# Nanobody design against a JmjC domain-containing protein

The target is a JmjC domain-containing protein, possibly a single domain of a larger chain. All structures and binding effects described here are computed predictions, and none has been measured.

Target sequence: MTTGLFKHHIEEIRAKKHWWGRIEDIVGYDWNTMMYMIDTHPSKLYDWNREKNRLGCNEFHRRPSAPQIAKEIHQEMTEFFVDPAPKKFKYTKGAPQITNIAFVGFGQDSGSYPRHKDSMDVFLLQAIGDCKITVGYTEEPSNADETRILKVGDCVYLPRGTYHQLKPSVSRVTFSFGFESDPDTDPKNFI

Starting nanobody: QVQLVESGGGLVQAGGSLRLSCAASGRDFDAYNFAWFRQAPGKEREFVAAVLWFGETNYADSVKGRFTISRDNAKNTVFLQMNSLKPEDTAVYYCAAQGNHFFDFLEEYFYYWGQGTQVTVSS

Predicted starting complex, target first:
């Protein structure tokens, strides 16, 4: 495994605990490269939210212009979390086990959604610009919440069900790597 | 797993109204986006309306102003209120769900589907 990132944190992932980290290899990724990726990205893989000025580039790790570290993260995630022979469940229709999206926010407050939880485990890597993030374990904000500014190279793992909110103050790129930490899930426990 | 069961379909006169319901089972209903699709005989399935996990809604142009999608997170239920029905609204209506990391309503991004409910609008 090229990064060792998930190997290093596997006990925290199993314990459903968020963790913070840093990946220096992304430093230097710039808007010129990102704009080229946007311009050449297959149109059917875009995910626009125009009211929030946010573009999602689905499967961005497959682009030639994607940073090598994103491809390495995807490879490690696949080794740890993808079941090559997943059980088929009625009405699931082959839901993806990995969902990688480059979120591109244009301007202040781009992609600022209310406090929420996700339907998957998520690993976020800040690639361009800064983004404030609040993380907690209750639906309502509490004094136990952690707030940090994700600077370029900063990352965070959010277990499925962890409440969070991002508040970018500038145009930014955040790489999102979604996965299921329990790929061998009993159908009765699958959401 | 998220299981989806539609109800409320039936026969109605043009100009009339129907309300479709979609009961969802499974945990974390509030971490999903929901949509209605419809398929008329011999035609491709088409997008009708969606409601995102935070409440934002989107509509196909053909139903704007006539249809209203809503969700009740306490009851794990999605609704489609259909007013001013036309014969061209006749179709099987399907409830579908996707995880909240998607915002595009392309059919291939919806991984959970109901069996559908028939709506027939007579002249």
């Amino acid at each position: 495994m090229t990064t060792g990132l998930f190997k290093h944190h596997i006990e925290e992932i199993r314990a459903k605990k968020h963790w913070w980290g840093r990946i220096e290899d992304i430093v230097g990724y710039d808007w010129n490269t990102m704009m080229y990726m946007i311009d050449t990205h297959p149109s059917k893989l875009y995910d626009w939210n125009r009211e929030k000025n946010r573009l999602g580039c689905n499967e961005f790790h497959r682009r030639p212009s994607a940073p090598q570290i994103a491809k390495e993260i995807h490879q490690e995630m696949t080794e740890f979390f993808v079941d090559p022979a997943p059980k088929k469940f009625k009405y699931t229709k082959g839901a993806p086990q990995i969902t990688n999206i480059a979120f591109v926010g244009f301007g202040q407050d781009s992609g600022s959604y209310p406090r929420h939880k996700d339907s998957m485990d998520v690993f976020l890597l800040q690639a361009i610009g800064d983004c404030k993030i609040t993380v907690g374990y209750t639906e309502e904000p509490s004094n136990a919440d952690e707030t940090r500014i994700l600077k370029v190279g900063d990352c965070v793992y959010l277990p499925r069900g962890t409440y969070h909110q991002l508040k970018p103050s500038v145009s930014r790129v955040t790489f999102s790597f979604g996965f299921e930490s329990d790929p061998d899930t009993d159908p009765k426990n699958f959401i | 797993q998220v299981q989806l069961v539609e109800s409320g379909g039936g026969l109605v006169q043009a100009g009339g109204s129907l309300r479709l319901s979609c009961a969802a089972s499974g945990r974390d209903f509030d971490a999903y986006n929901f949509a209605w699709f419809r398929q008329a005989p011999g035609k491709e399935r088409e997008f009708v309306a969606a409601v995102l996990w935070f409440g934002e809604t989107n509509y196909a142009d053909s139903v704007k102003g006539r249809f209203t999608i809503s969700r009740d997170n306490a009851k794990n239920t999605v609704f489609l209120q259909m007013n001013s029905l036309k014969p061209e609204d006749t179709a099987v209506y399907y409830c579908a769900a996707q995880g909240n990391h998607f915002f595009d309503f392309l059919e291939e991004y919806f991984y959970y589907w109901g069996q559908g409910t028939q709506v027939t609008v007579s002249s």

Numbering runs sequentially along each chain, not by an antibody scheme. The site is built largely from loops. At the start, the binder's CDR1 lies against target K117, D118, S119 and R160, while CDR2 meets target Y113 and H116. CDR3 reaches across to target D47, A95, P96 and T99.

Candidate 1. G99P, in CDR3, is predicted to strengthen binding. The binder's glycine only grazes target S119, whereas proline rests against target M120. The pose shifts: binder H101 gains a hydrogen bond to target S176, and the backbone of binder A31 gains one to S119, though hydrogen bonds to target D47 and K44 are lost. Proline may help both by adding nonpolar surface and by stiffening the loop. This becomes the parent sequence.

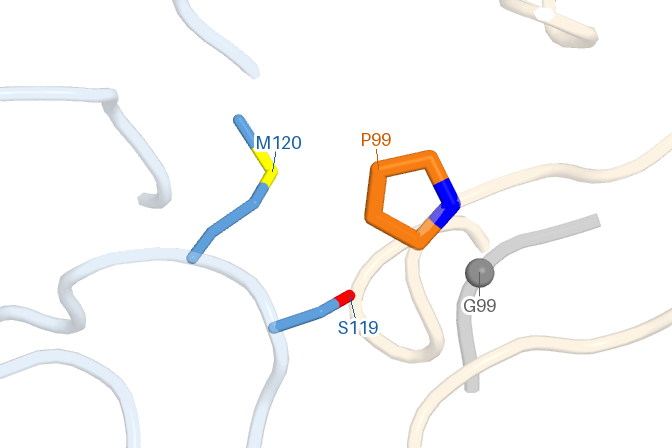
G99P beside target S119 and M120, with the old side chain in gray, the new one in orange and target residues in blue. Dashes in these pictures mark polar contacts in a single prediction; the text counts only contacts that most of the models share.

Candidate 2. Y109E, in CDR3, is predicted to destabilize the complex greatly. Tyrosine lies against target P96. Glutamate hydrogen-bonds to target N58 but sits close to target D47, and repulsion between the two acids is a plausible cause. The binder also shifts, losing the P99 contact with target M120. The parent sequence is kept.

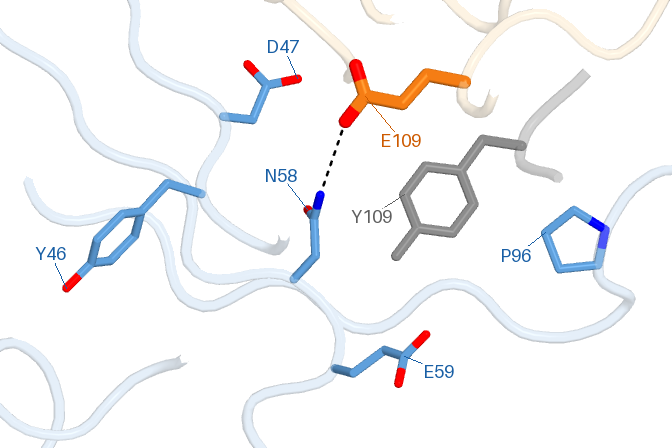
Y109E with target Y46, D47, N58, E59 and P96.

Candidate 3. F102M, in CDR3, leaves predicted binding essentially unchanged. Phenylalanine touches target P96 and T99, while methionine keeps only T99, and binder N100 gains a hydrogen bond to target D118. A flexible nonpolar chain seems able to stand in for the ring, but with no clear gain F102 stays.

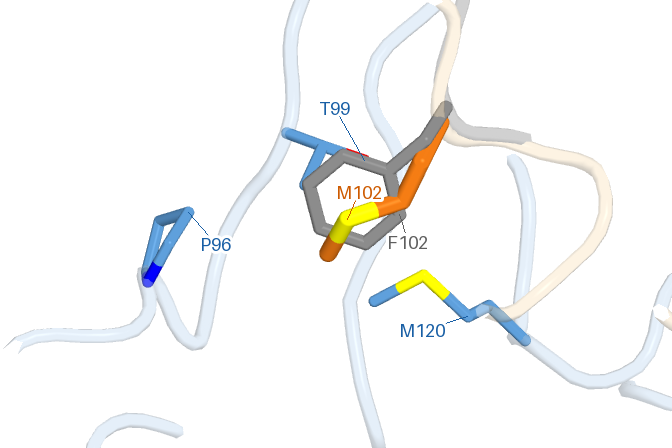
F102M with target P96, T99 and M120.

Candidate 4. D30N/Y32D/F102L/F103W gives a much poorer predicted binder. In CDR1, N30 gives up the salt bridge to target K117, and D32 swaps ring packing on target S119 for a hydrogen bond. In CDR3, L102 loses target P96, while W103 keeps target D47, I101 and F103 and trades L55 for R54 and Y113. The lost salt bridge may matter, but the four effects cannot be separated. None is carried forward.

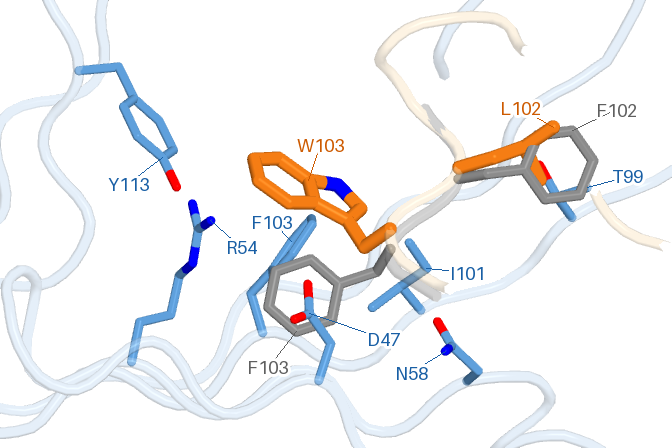
F103W and F102L with target D47, R54, T99, I101, F103 and Y113.

Candidate 5. With R27D/D28F/Y32H/E108I, the modelled interface improves. In CDR1, D27 makes no lasting contact but removes a positive charge from beside target R160. F28 gives up salt bridges to target K117 and R160 and lies against S119, R160 and G161, while H32 touches S119 less than tyrosine did. In CDR3, I108 contacts target G94, where glutamate only brushed A95 and P96. Less repulsion and more nonpolar packing could explain the gain, though no single mutation can be credited. All four enter the parent sequence.

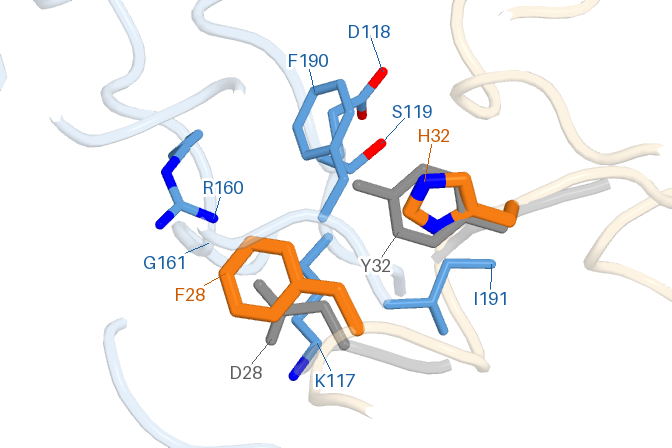
D28F and Y32H with target K117, D118, S119, R160, G161 and F190.

Candidate 6. F28V/F29D/H101F/F103W is predicted to diminish binding sharply. V28 loses the ring's contacts with target S119, R160 and G161, although D29 gains a salt bridge to target K117. F101 occupies the histidine's place against target V122, F177 and G178 but cannot make its side-chain hydrogen bonds to T99 and S176. W103 exchanges target W48 for D47 and R54. The lost packing and hydrogen bonds may both contribute, and the set is dropped.

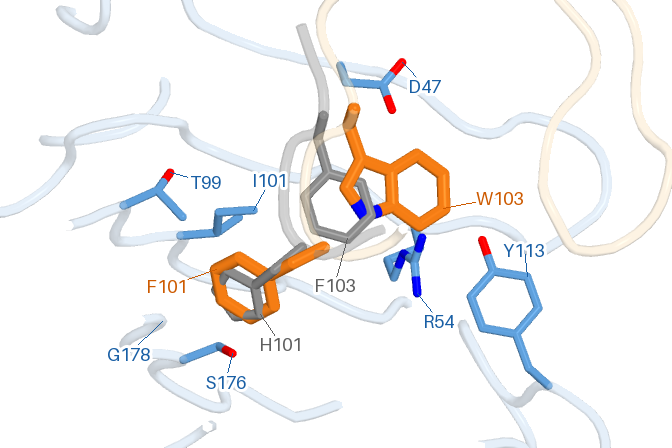
H101F and F103W with target D47, R54, T99, I101, Y113, S176 and G178.

Candidate 7. F102Y is predicted to weaken binding. Tyrosine keeps target T99 and loses P96, but methionine lost that contact too without a penalty, so the contacts alone do not explain the result. The added hydroxyl may be poorly accommodated here. F102 is retained.

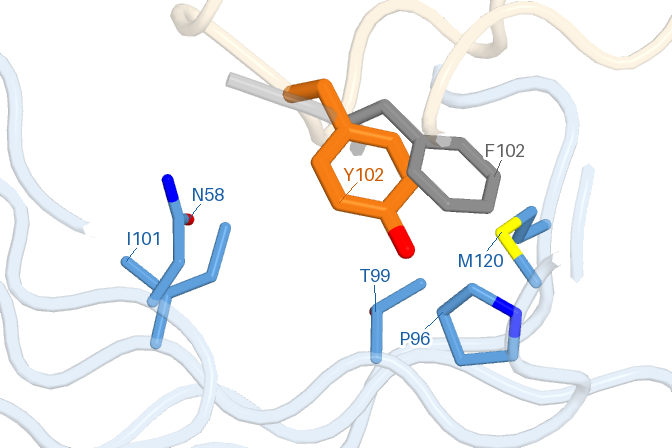
F102Y with target N58, P96, T99, I101 and M120.

Candidate 8. Y111H, in CDR3, yields a poorer predicted binder. Histidine preserves the contact with target A95 and the hydrogen bond to the P96 backbone, but no longer reaches target Y91. The smaller, more polar ring probably covers this loop less well, and new contacts elsewhere do not make up for it. Y111 stays.

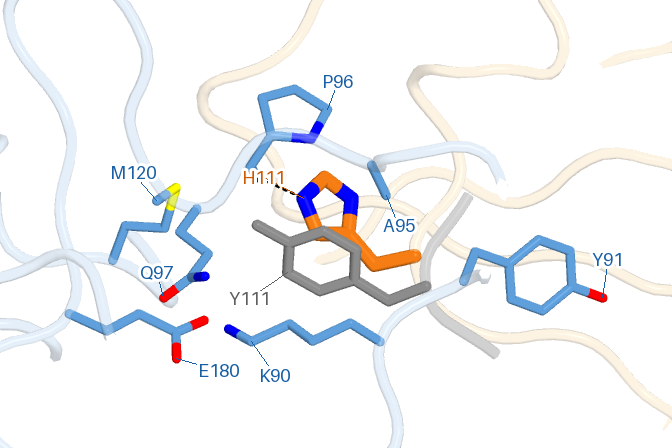
Y111H with target Y91, A95, P96 and Q97.

Candidate 9. The modelled interface deteriorates markedly with N100H, in CDR3. Asparagine hydrogen-bonds to the backbone of both target K117 and S119. Histidine keeps the K117 bond, bonds to D118 and touches H116, but loses S119. Binder A31 also loses its bond to S119, and binder H101 its bond to target S176. The compact amide appears to fit this backbone in a way the bulkier ring cannot, and the parent sequence keeps it.

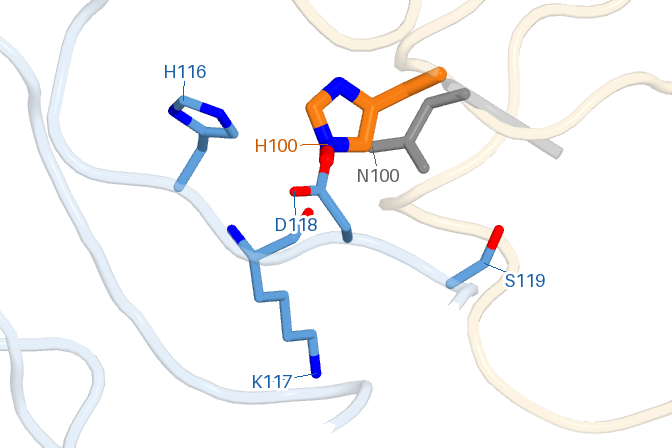
N100H with target H116, K117, D118 and S119.

Candidate 10. H101M, in CDR3, is predicted to destabilize the complex. Histidine hydrogen-bonds to target T99 and S176 while lying against V122 and the S176 to G178 strand. Methionine keeps V122 but turns toward D118 and M120, losing both bonds. This pocket seems to need polar pairing as well as bulk, so H101 remains.

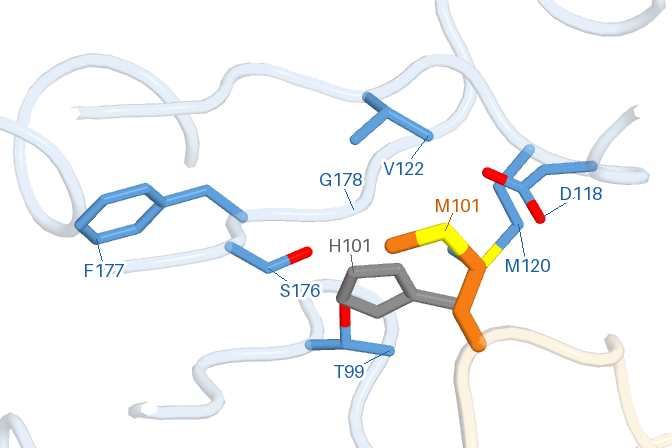
H101M with target T99, D118, M120, V122, S176, F177 and G178.

Candidate 11. Y109G is predicted to boost binding. Glycine keeps only a faint contact with target P96, where tyrosine packed, and binder F102 gains a contact with target M120. Removing the side chain may let CDR3 settle more closely. This also suggests that the glutamate in candidate 2 suffered from its charge more than from the missing ring. G109 joins the parent sequence.

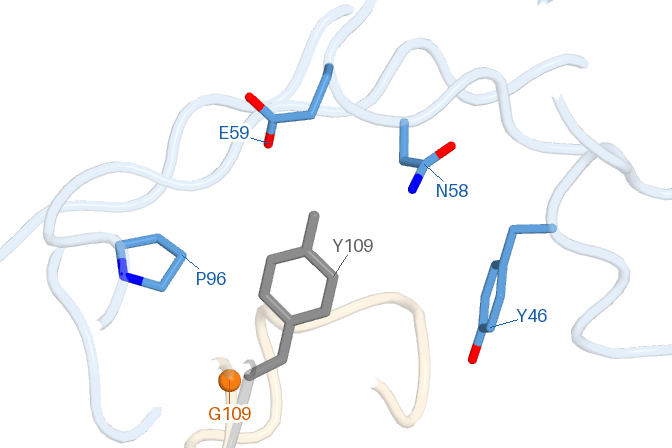
Y109G with target Y46, N58, E59 and P96.

Candidate 12. F28D/A31D/H32Y/I108E is predicted to weaken binding substantially. D28 abandons target K117, S119, R160 and G161. D31 forms a salt bridge with K117, but the alanine's contacts with D118 and S119 disappear, as does binder D30's bridge to K117. Y32 touches target F190 as histidine did, and E108 loosens the packing on target G94 and P96. Replacing three nonpolar side chains with acids probably costs more than the new pairings return, though the individual shares are unknown. The parent sequence stands.

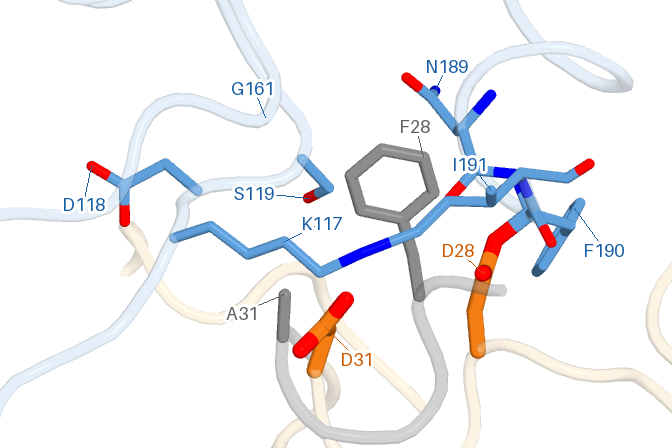
F28D and A31D with target K117, D118, S119, G161 and N189.

Candidate 13. Y112E, at the end of CDR3, makes a far poorer predicted binder. Tyrosine rests on target F190, in a helical segment, whereas glutamate leaves it and only skims target Y91. The pose moves, and binder F102 loses target M120. The aromatic contact probably helps hold the binder in position, and Y112 is kept.

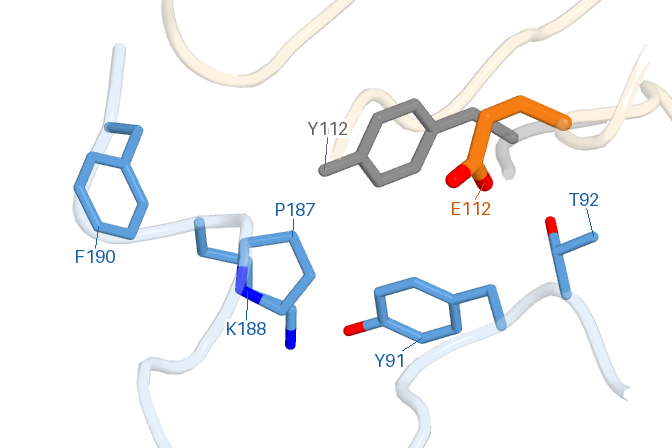
Y112E with target Y91, T92, P187 and F190.

Candidate 14. D27L/D30F/N100K/F103W is predicted to destabilize the complex severely. No reliable binding arrangement emerges, so the new contacts cannot be described. In the parent sequence, D27 lightly touches target F190 and I191, D30 pairs with K117, N100 bonds to the K117 and S119 backbone, and binder F103 meets target Y46, I101 and F103. Disturbing several anchors at once may be responsible. All four mutations are discarded.

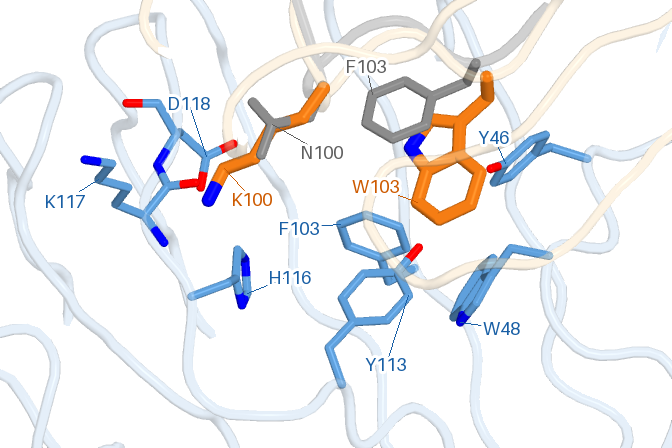
F103W and N100K, laid onto the parent sequence's pose, with target Y46, W48, F103, Y113, H116, K117 and D118.

Candidate 15. F103E, in CDR3, is predicted to diminish binding. Glutamate still touches target I101 and F103 and gains a salt bridge to R54, but it loses Y46 and approaches the like-charged D47. The salt bridge apparently does not repay placing a charge on this largely nonpolar patch. The binder keeps F103.

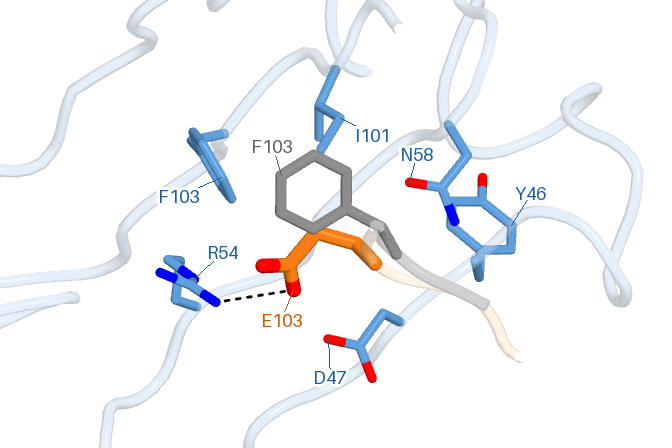
F103E with target Y46, D47, R54, I101 and F103.

The best design is candidate 11, which carries R27D/D28F/Y32H/G99P/E108I/Y109G. It is a far better predicted binder than the starting nanobody, and its interface is modelled with confidence.

Final sequence: QVQLVESGGGLVQAGGSLRLSCAASGDFFDAHNFAWFRQAPGKEREFVAAVLWFGETNYADSVKGRFTISRDNAKNTVFLQMNSLKPEDTAVYYCAAQPNHFFDFLEIGFYYWGQGTQVTVSS

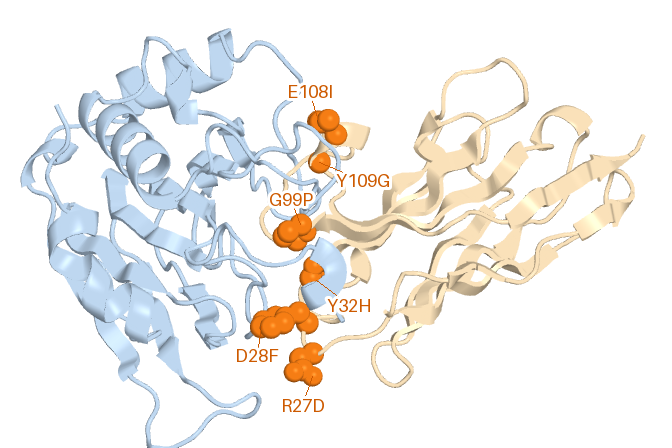
The whole final complex, with the target in pale blue, the binder in pale orange and side chains that differ from the start as orange spheres.

The predictions favor a binder anchored through CDR3. They support proline at 99 against target M120, a compact amide at 100 for the K117 and S119 backbone, and histidine at 101 to bond with T99 and S176. Position 102 suits phenylalanine or methionine, and 103 suits phenylalanine against target I101 and F103. Glycine is preferred at 109, with tyrosines at 111 and 112 for the target's P96 loop and F190.

Binder F28, D30, A31 and I108 also belong to the favored interface, though they were changed only in groups. The predictions argue against acids at 103 or 109 near target D47, an acid at 112, tyrosine at 102, and histidine at 100 or 111. Tryptophan at 103 appears only in much poorer predicted binders, but is never tested alone. In these models, a new salt bridge is generally a poor trade for close packing or well-placed hydrogen bonds.